Scientist: The target is a bacterial DUF952 domain-containing protein: MTTFIYHIAQRDVWDAAQESGLYHVESLVSEGFIHGSQYGQILKVANAFYRGQRDLVLLCIDAARIQADVYYEAPAHPDGVASPTDIHDADRFPHIYGALNIDAVVRVVDFPPGDDGTFALPKDIVK

The starting binder is: SREEELERIYRELREEAERLVREFKRRMRRKSGEEAFEEELRRALRGLNRALYRLILEHGVPLDEDVMKILKDGRKFIKERASQ

Here is the predicted structure of the unmutated complex.
């Protein structure tokens, strides 16, 4: 069974990664990791943080092919407040602790918002 | 030169890795258990990433295998010292 991680990327940033083979974004500087999502978390993230944004793509990433370390962590970590002891796996978000090797990405699909700025899952997404 | 920029990045990242280990040990004095250890280790590794990616941006150095080797060495240093 293949485990997938999903990442919402700006199209131009994804396109630029093709030259170097490594995808990296500002969150590496500000937080130390790239944000990922489990399948059921995609729309929550999209509608909370990407509403109305255009020129996005959804990266479908084979977790087993990622070269950087991946940790599934609670979404709030201001200083250990969100202890992981009783958090359900579905409430943890995959965090990629380094630049993403692009050969781990097995599918890239357009991810435009709807007319009201909210998102729906693309039909081409891999699950 | 590029070699001078890589040497500076290496030196600065090594100093940051040492600082992160000291902070890791400071935080662990008030904590115990495997979960706390893993959480604090991840905090240090996030800090190393933030420092590296800031440094390559500041110096205009492309992200390549030389830079990734520097990061790998820094992560190994942190993991080894966190276990001592």
């Amino acid at each position: 069974m293949t485990t997938f991680i999903y990442h919402i990327a700006q199209r131009d940033v994804w396109d630029a990664a093709q030259e170097s083979g490594l995808y990296h974004v500002e969150s590496l500087v500000s937080e130390g990791f790239i944000h990922g999502s489990q399948y059921g978390q995609i729309l929550k993230v999209a509608n909370a943080f990407y509403r109305g944004q255009r020129d996005l793509v959804l990266l479908c990433i084979d977790a087993a092919r990622i070269q950087a370390d991946v940790y599934y962590e609670a979404p709030a970590h201001p200083d250990g407040v969100a202890s992981p002891t009783d958090i359900h796996d579905a409430d943890r978000f995959p965090h990629i602790y380094g630049a993403l090797n692009i050969d781990a990405v097995v599918r890239v699909v357009d991810f435009p918002p709807g007319d009201d700025g909210t998102f729906a899952l693309p039909k081409d997404i891999v699950k | 030169s590029r070699e001078e920029e890589l040497e500076r990045i290496y030196r600065e990242l090594r100093e940051e890795a040492e600082r992160l280990v000291r902070e890791f040990k400071r935080r662990m004095r008030r904590k115990s258990g495997e979960e706390a250890f893993e959480e604090e280790l991840r905090r240090a590794l996030r800090g190393l990433n933030r420092a590296l990616y800031r440094l390559i941006l500041e110096h205009g150095v492309p992200l390549d295998e030389d830079v990734m080797k520097i990061l790998k060495d820094g992560r190994k240093f942190i993991k080894e010292r966190a276990s001592q």

Colleague: Every structure and change in binding here is predicted rather than measured.

Scientist: Does Leu63→Met hurt the binder's binding?

Colleague: Yes, predicted binding falls sharply. In the binder's loop, either side chain rests against target Leu22 and His24, so the contacts don't explain the loss.

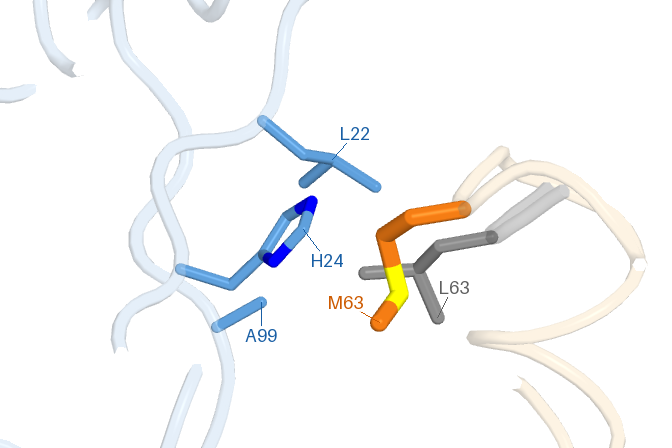
Leu63→Met near target Leu22 and His24, with the old side chain gray, the new one orange and target residues blue. In every panel, a dashed line is a polar contact in that particular model; the description keeps to bonds found in a majority of the models.

Scientist: True or false: Leu45→Phe + Arg46→Tyr + Arg50→His strengthens binding.

Colleague: False; predicted binding gets far weaker. In the binder's second helix, Leu45 touches target Tyr97, Arg46 forms a salt bridge with target Glu73, and Arg50 hydrogen-bonds to the backbone of target Val29. With rings at all three positions, the mutant cannot be placed reliably. Lost charge and altered shape may both contribute.

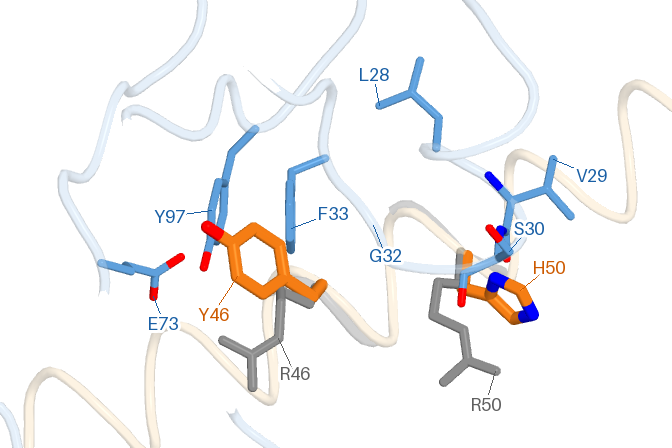
Arg46→Tyr + Arg50→His overlaid on the earlier pose, near target Val29, Glu73 and Tyr97.

Scientist: Give me a call on Arg43→Leu: keep, cut, or indifferent?

Colleague: Indifferent; modelled binding is about flat. Neither side chain steadily contacts the target. Binder Leu57 picks up a contact with target Val29, but the starting design remains our reference.

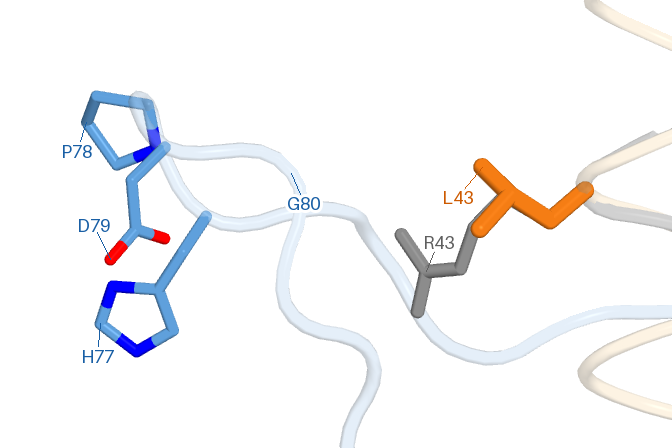
Arg43→Leu with target His77, Pro78 and Asp79.

Scientist: How would binding shift if the binder took on Met68→Glu?

Colleague: It is predicted to strengthen, and this mutant becomes the reference. Methionine, in the third helix, has no stable partner, whereas glutamate lies against target Leu22. Its carbon stem may cover the leucine while its charged tip stays in water.

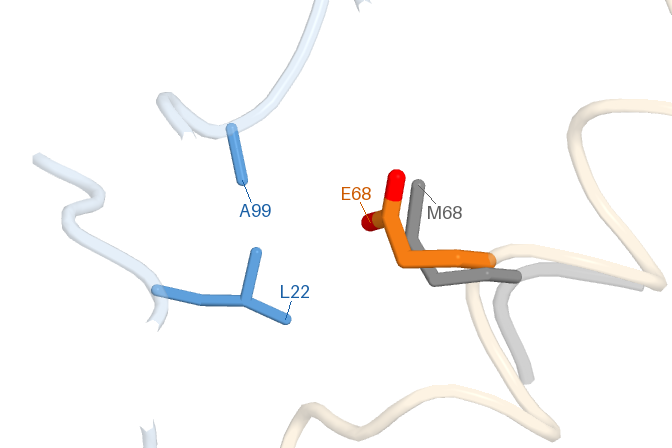
Met68→Glu with target Leu22 and Ala99.

Scientist: Is binding better after Asn49→Val + Leu63→Val + Ser83→Ala, or not?

Colleague: Better, by prediction, and all three join Glu68 in the reference. Binder Asn49 hydrogen-bonds to the backbone of target Gly32 and Tyr97; valine instead nestles against both and target Leu28. Binder Val63 keeps the loop's contacts, and position 83 has no steady partner either way. Meanwhile, binder Leu45 gains target Tyr71, and binder Tyr53 loses its hydrogen bond to target Ala99's backbone. Nonpolar packing at 49 may outweigh the lost bonds, but no mutant isolates it.

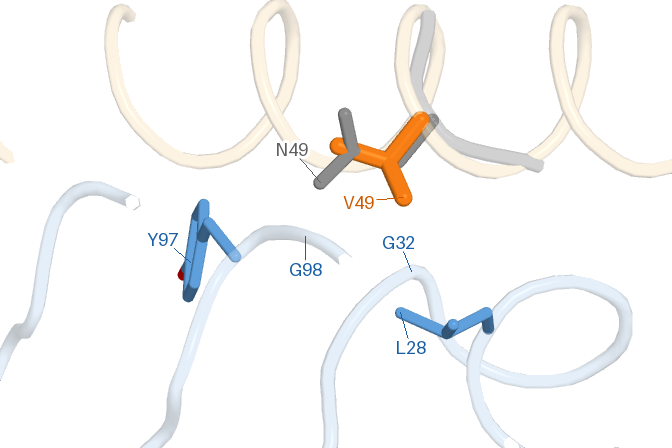
Asn49→Val among target Leu28, Gly32 and Tyr97.

Scientist: Would Arg46→Met help or hurt the interaction?

Colleague: Hurt, and badly, in the prediction. Methionine still lies against target Phe33 and Tyr97, but loses the salt bridge to Glu73 and the hydrogen bond to Tyr97. Packing alone seems insufficient here.

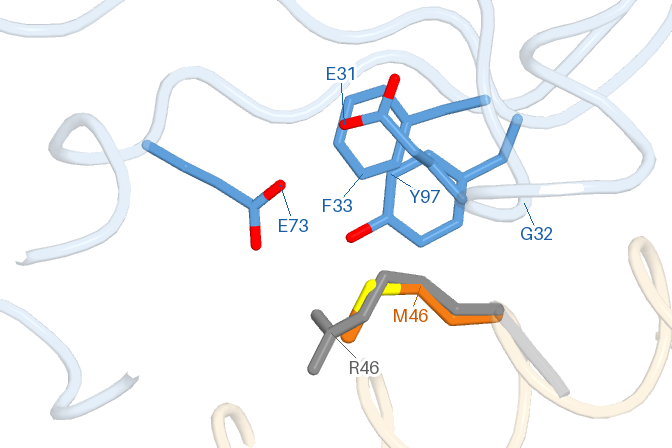
Arg46→Met with target Phe33, Glu73 and Tyr97.

Scientist: Does Asp64→Ser + Glu68→Gln + Arg75→Tyr hurt binding?

Colleague: No, computed binding is essentially unchanged, so the reference stays. Binder position 64 still only grazes target Leu22. Binder Gln68 keeps its contact with that leucine and, like binder Tyr53, gains a hydrogen bond to target Ala99's backbone. At 75, a salt bridge to target Asp69 gives way to packing against it and a hydrogen bond to target Tyr97's backbone. Gains and losses may cancel.

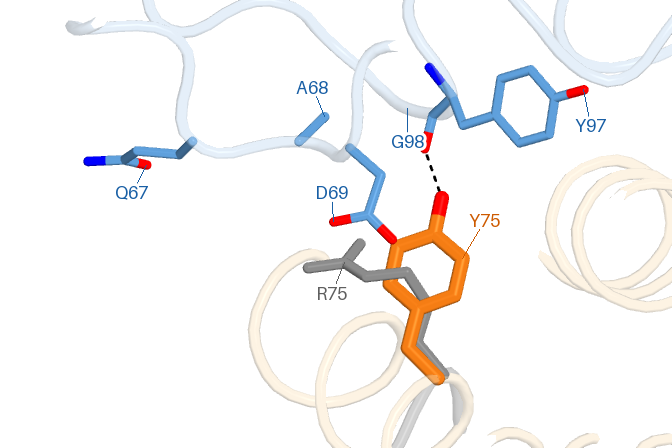
Arg75→Tyr with target Asp69 and Tyr97.

Scientist: True or false: Arg50→Lys strengthens binding.

Colleague: False; predicted binding is about the same, and arginine stays. Lysine covers the same target stretch, Val29 through Gly32, without the backbone hydrogen bond to Val29. That bond may be dispensable, or offset by a new one from binder Glu68 to target Ala99.

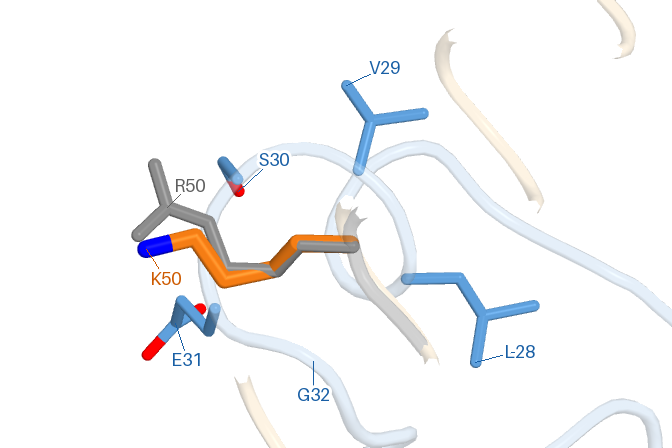
Arg50→Lys beside target Val29 through Gly32.

Scientist: Your call on Arg42→Leu: keep, cut, or indifferent?

Colleague: Cut; predicted binding worsens greatly. Binder Arg42 lies against target Tyr71 and Tyr97 and pairs with Glu73's negative charge. Leucine is shorter and uncharged, which may be why the mutant has no dependable docked position.

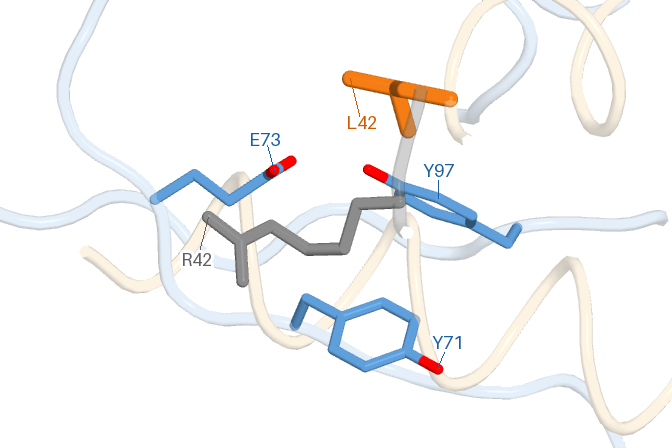
Arg42→Leu overlaid on the reference pose, with target Tyr71, Glu73 and Tyr97.

Scientist: How would binding shift with Glu68→Phe?

Colleague: It is expected to weaken. The ring meets target Gln67 instead of Leu22, and binder Tyr53 trades its contact with target Val29 for a hydrogen bond to Ala99's backbone. A flexible polar side chain may fit beside target Leu22 more easily.

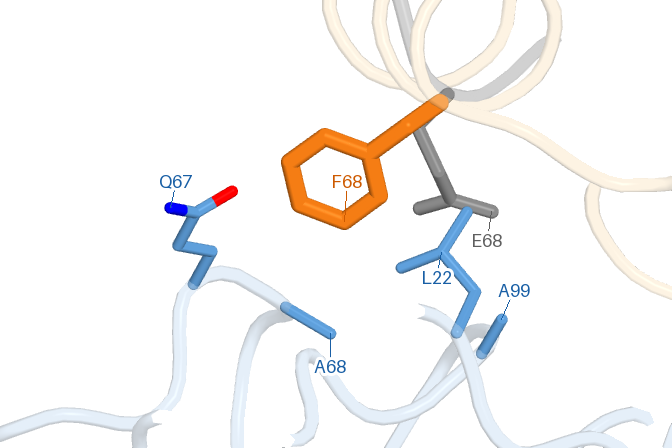
Glu68→Phe with target Leu22 and Gln67.

Scientist: Is binding better after Glu35→Tyr + Arg50→Lys + Leu71→Glu?

Colleague: No, it's predicted to be far worse, with the binder's placement uncertain. In the reference, Glu35 has no steady partner and Leu71 just brushes target Tyr97 and Gly98. Lysine at 50 is tolerated alone, so suspicion falls on the other two substitutions or the combination.

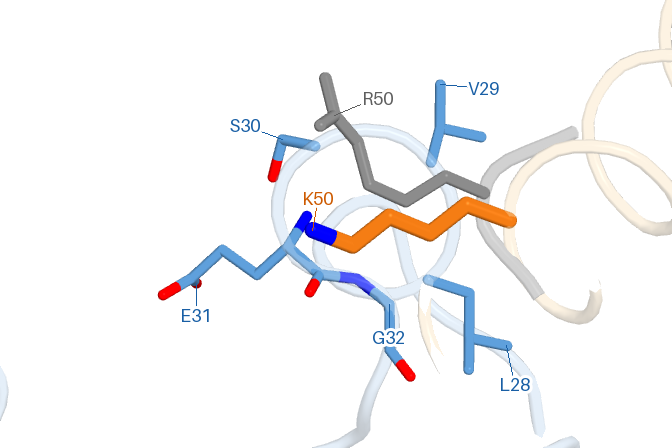
Arg50→Lys overlaid on the reference pose, beside target Val29 through Gly32.

Scientist: Would Arg50→Tyr help or hurt?

Colleague: Hurt; the predicted loss is large, and no convincing complex emerges. Arginine and lysine both lie along target Val29 through Gly32, which includes acidic Glu31. A stiff, neutral ring probably suits that surface less than a flexible, positive chain.

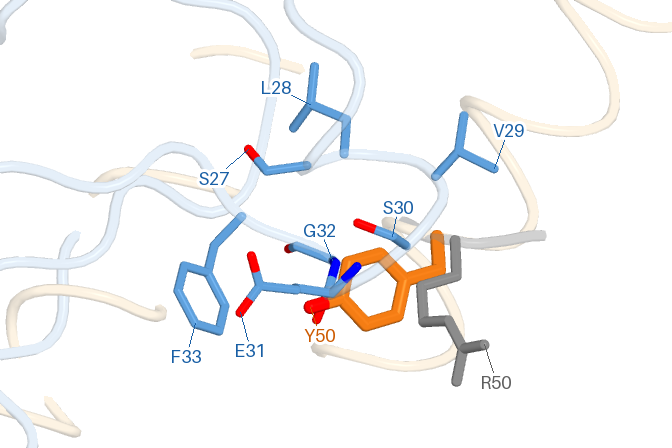
Arg50→Tyr overlaid on the reference pose, beside target Ser27 through Phe33.

Scientist: Does Arg42→Tyr + Glu65→Phe + Glu68→Trp hurt binding?

Colleague: Yes, predicted binding suffers heavily. The mutant gives up Arg42, a partner of target Glu73, and two glutamates touching target Leu22, Glu65 only faintly. Its new contacts are uncertain. The result agrees with the single substitutions at 42 and 68, though the blame can't be divided.

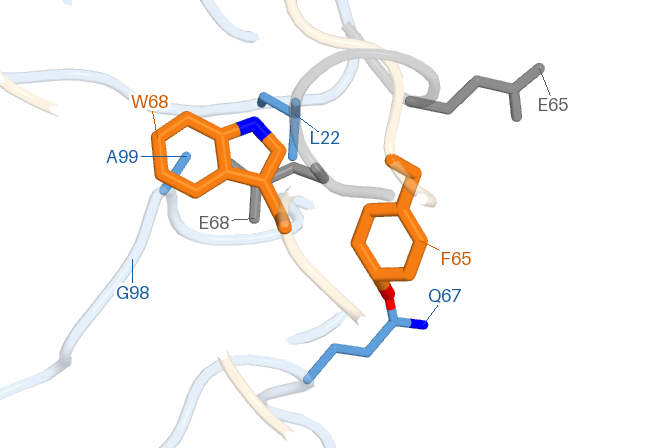
Glu65→Phe + Glu68→Trp with target Leu22 and Gln67.

Scientist: True or false: Arg30→Glu strengthens binding.

Colleague: False; modelled binding hardly moves, and the reference stands. Neither side chain at this first-helix position engages the target, which probably explains why reversing the charge is tolerated.

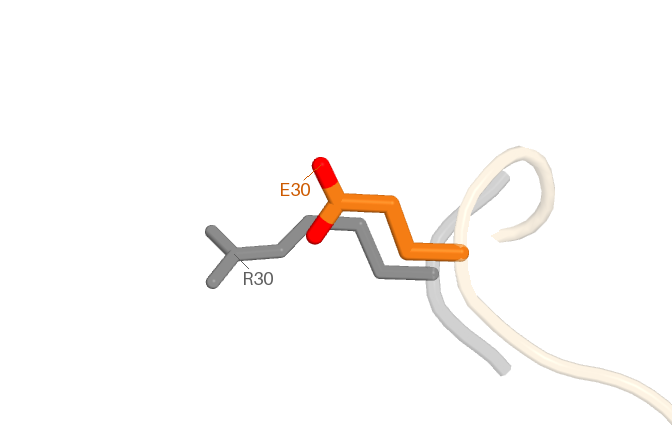
Arg30→Glu, with no target residue close enough to draw.

Scientist: Keep, cut, or indifferent on Glu35→Tyr + Tyr53→Leu + Glu68→Ala?

Colleague: Cut; predicted binding drops steeply, and the docking is unresolved. Binder Tyr53 normally covers target Leu28 and Val29, and binder Glu68 meets target Leu22. Smaller side chains may lose that packing, but Glu35→Tyr, never tried alone, could also contribute.

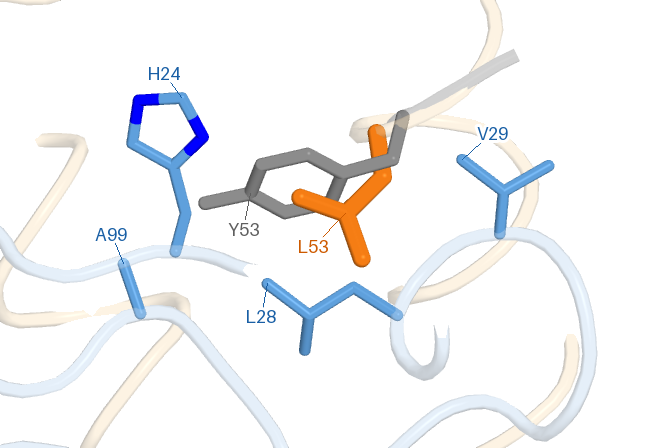
Tyr53→Leu overlaid on the reference pose, with target Leu28 and Val29.

Scientist: How would binding shift with Arg46→Lys + Arg50→Pro + Arg75→Glu?

Colleague: It is predicted to weaken greatly. Binder Lys46 keeps the salt bridge to target Glu73 but loses Phe33 and the hydrogen bond to Tyr97, while binder Arg42 loses target Glu73 and Tyr97. Proline, which tends to disrupt helices, touches only target Gly32. Binder Glu75 puts negative charge beside target Asp69. Any of these could hurt, despite a new hydrogen bond from binder Lys72 to target Gln67's backbone.

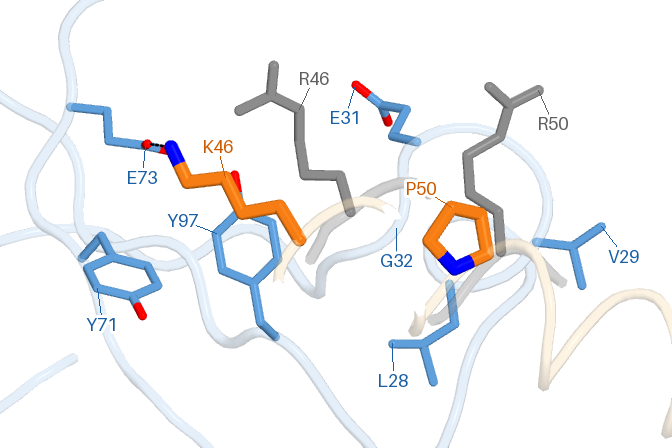
Arg46→Lys + Arg50→Pro with target Gly32, Glu73 and Tyr97.

Scientist: Which design is best overall?

Colleague: The one carrying Asn49→Val + Leu63→Val + Met68→Glu + Ser83→Ala. It is predicted to bind far better than the start, with a confidently modelled interface. Its sequence is: SREEELERIYRELREEAERLVREFKRRMRRKSGEEAFEEELRRALRGLVRALYRLILEHGVPVDEDVEKILKDGRKFIKERAAQ

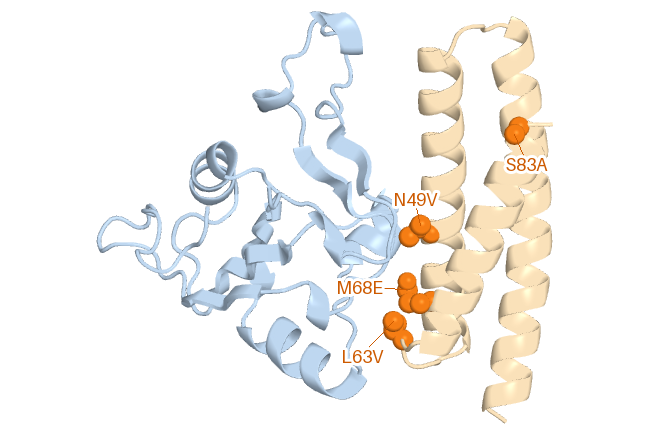
The final complex, with the target pale blue, the binder pale orange and side chains that differ from the start as orange spheres.

Scientist: So what does this target want from a binder?

Colleague: The predictions favor an interface built on the binder's second helix. Arginines at 42 and 46 pair with target Glu73 while lying against its aromatic neighbors. Position 50 suits a long, positive side chain, arginine or lysine, along target Val29 through Gly32. Binder Leu45, Val49, Tyr53 and Leu57 supply largely nonpolar packing over target Tyr71, Tyr97, Leu28 and Val29.

Around that core, they favor glutamate, or perhaps glutamine, at binder position 68 against target Leu22, and valine or leucine over methionine at binder position 63. Binder Arg75 and Lys79 pair with target Asp69, though tyrosine at 75 is tolerated in one combination.

They argue against removing the binder's positive charge at 42 or 46, putting aromatic rings at 50 or 68, and, less certainly, placing proline at 50 or an acid facing target Asp69.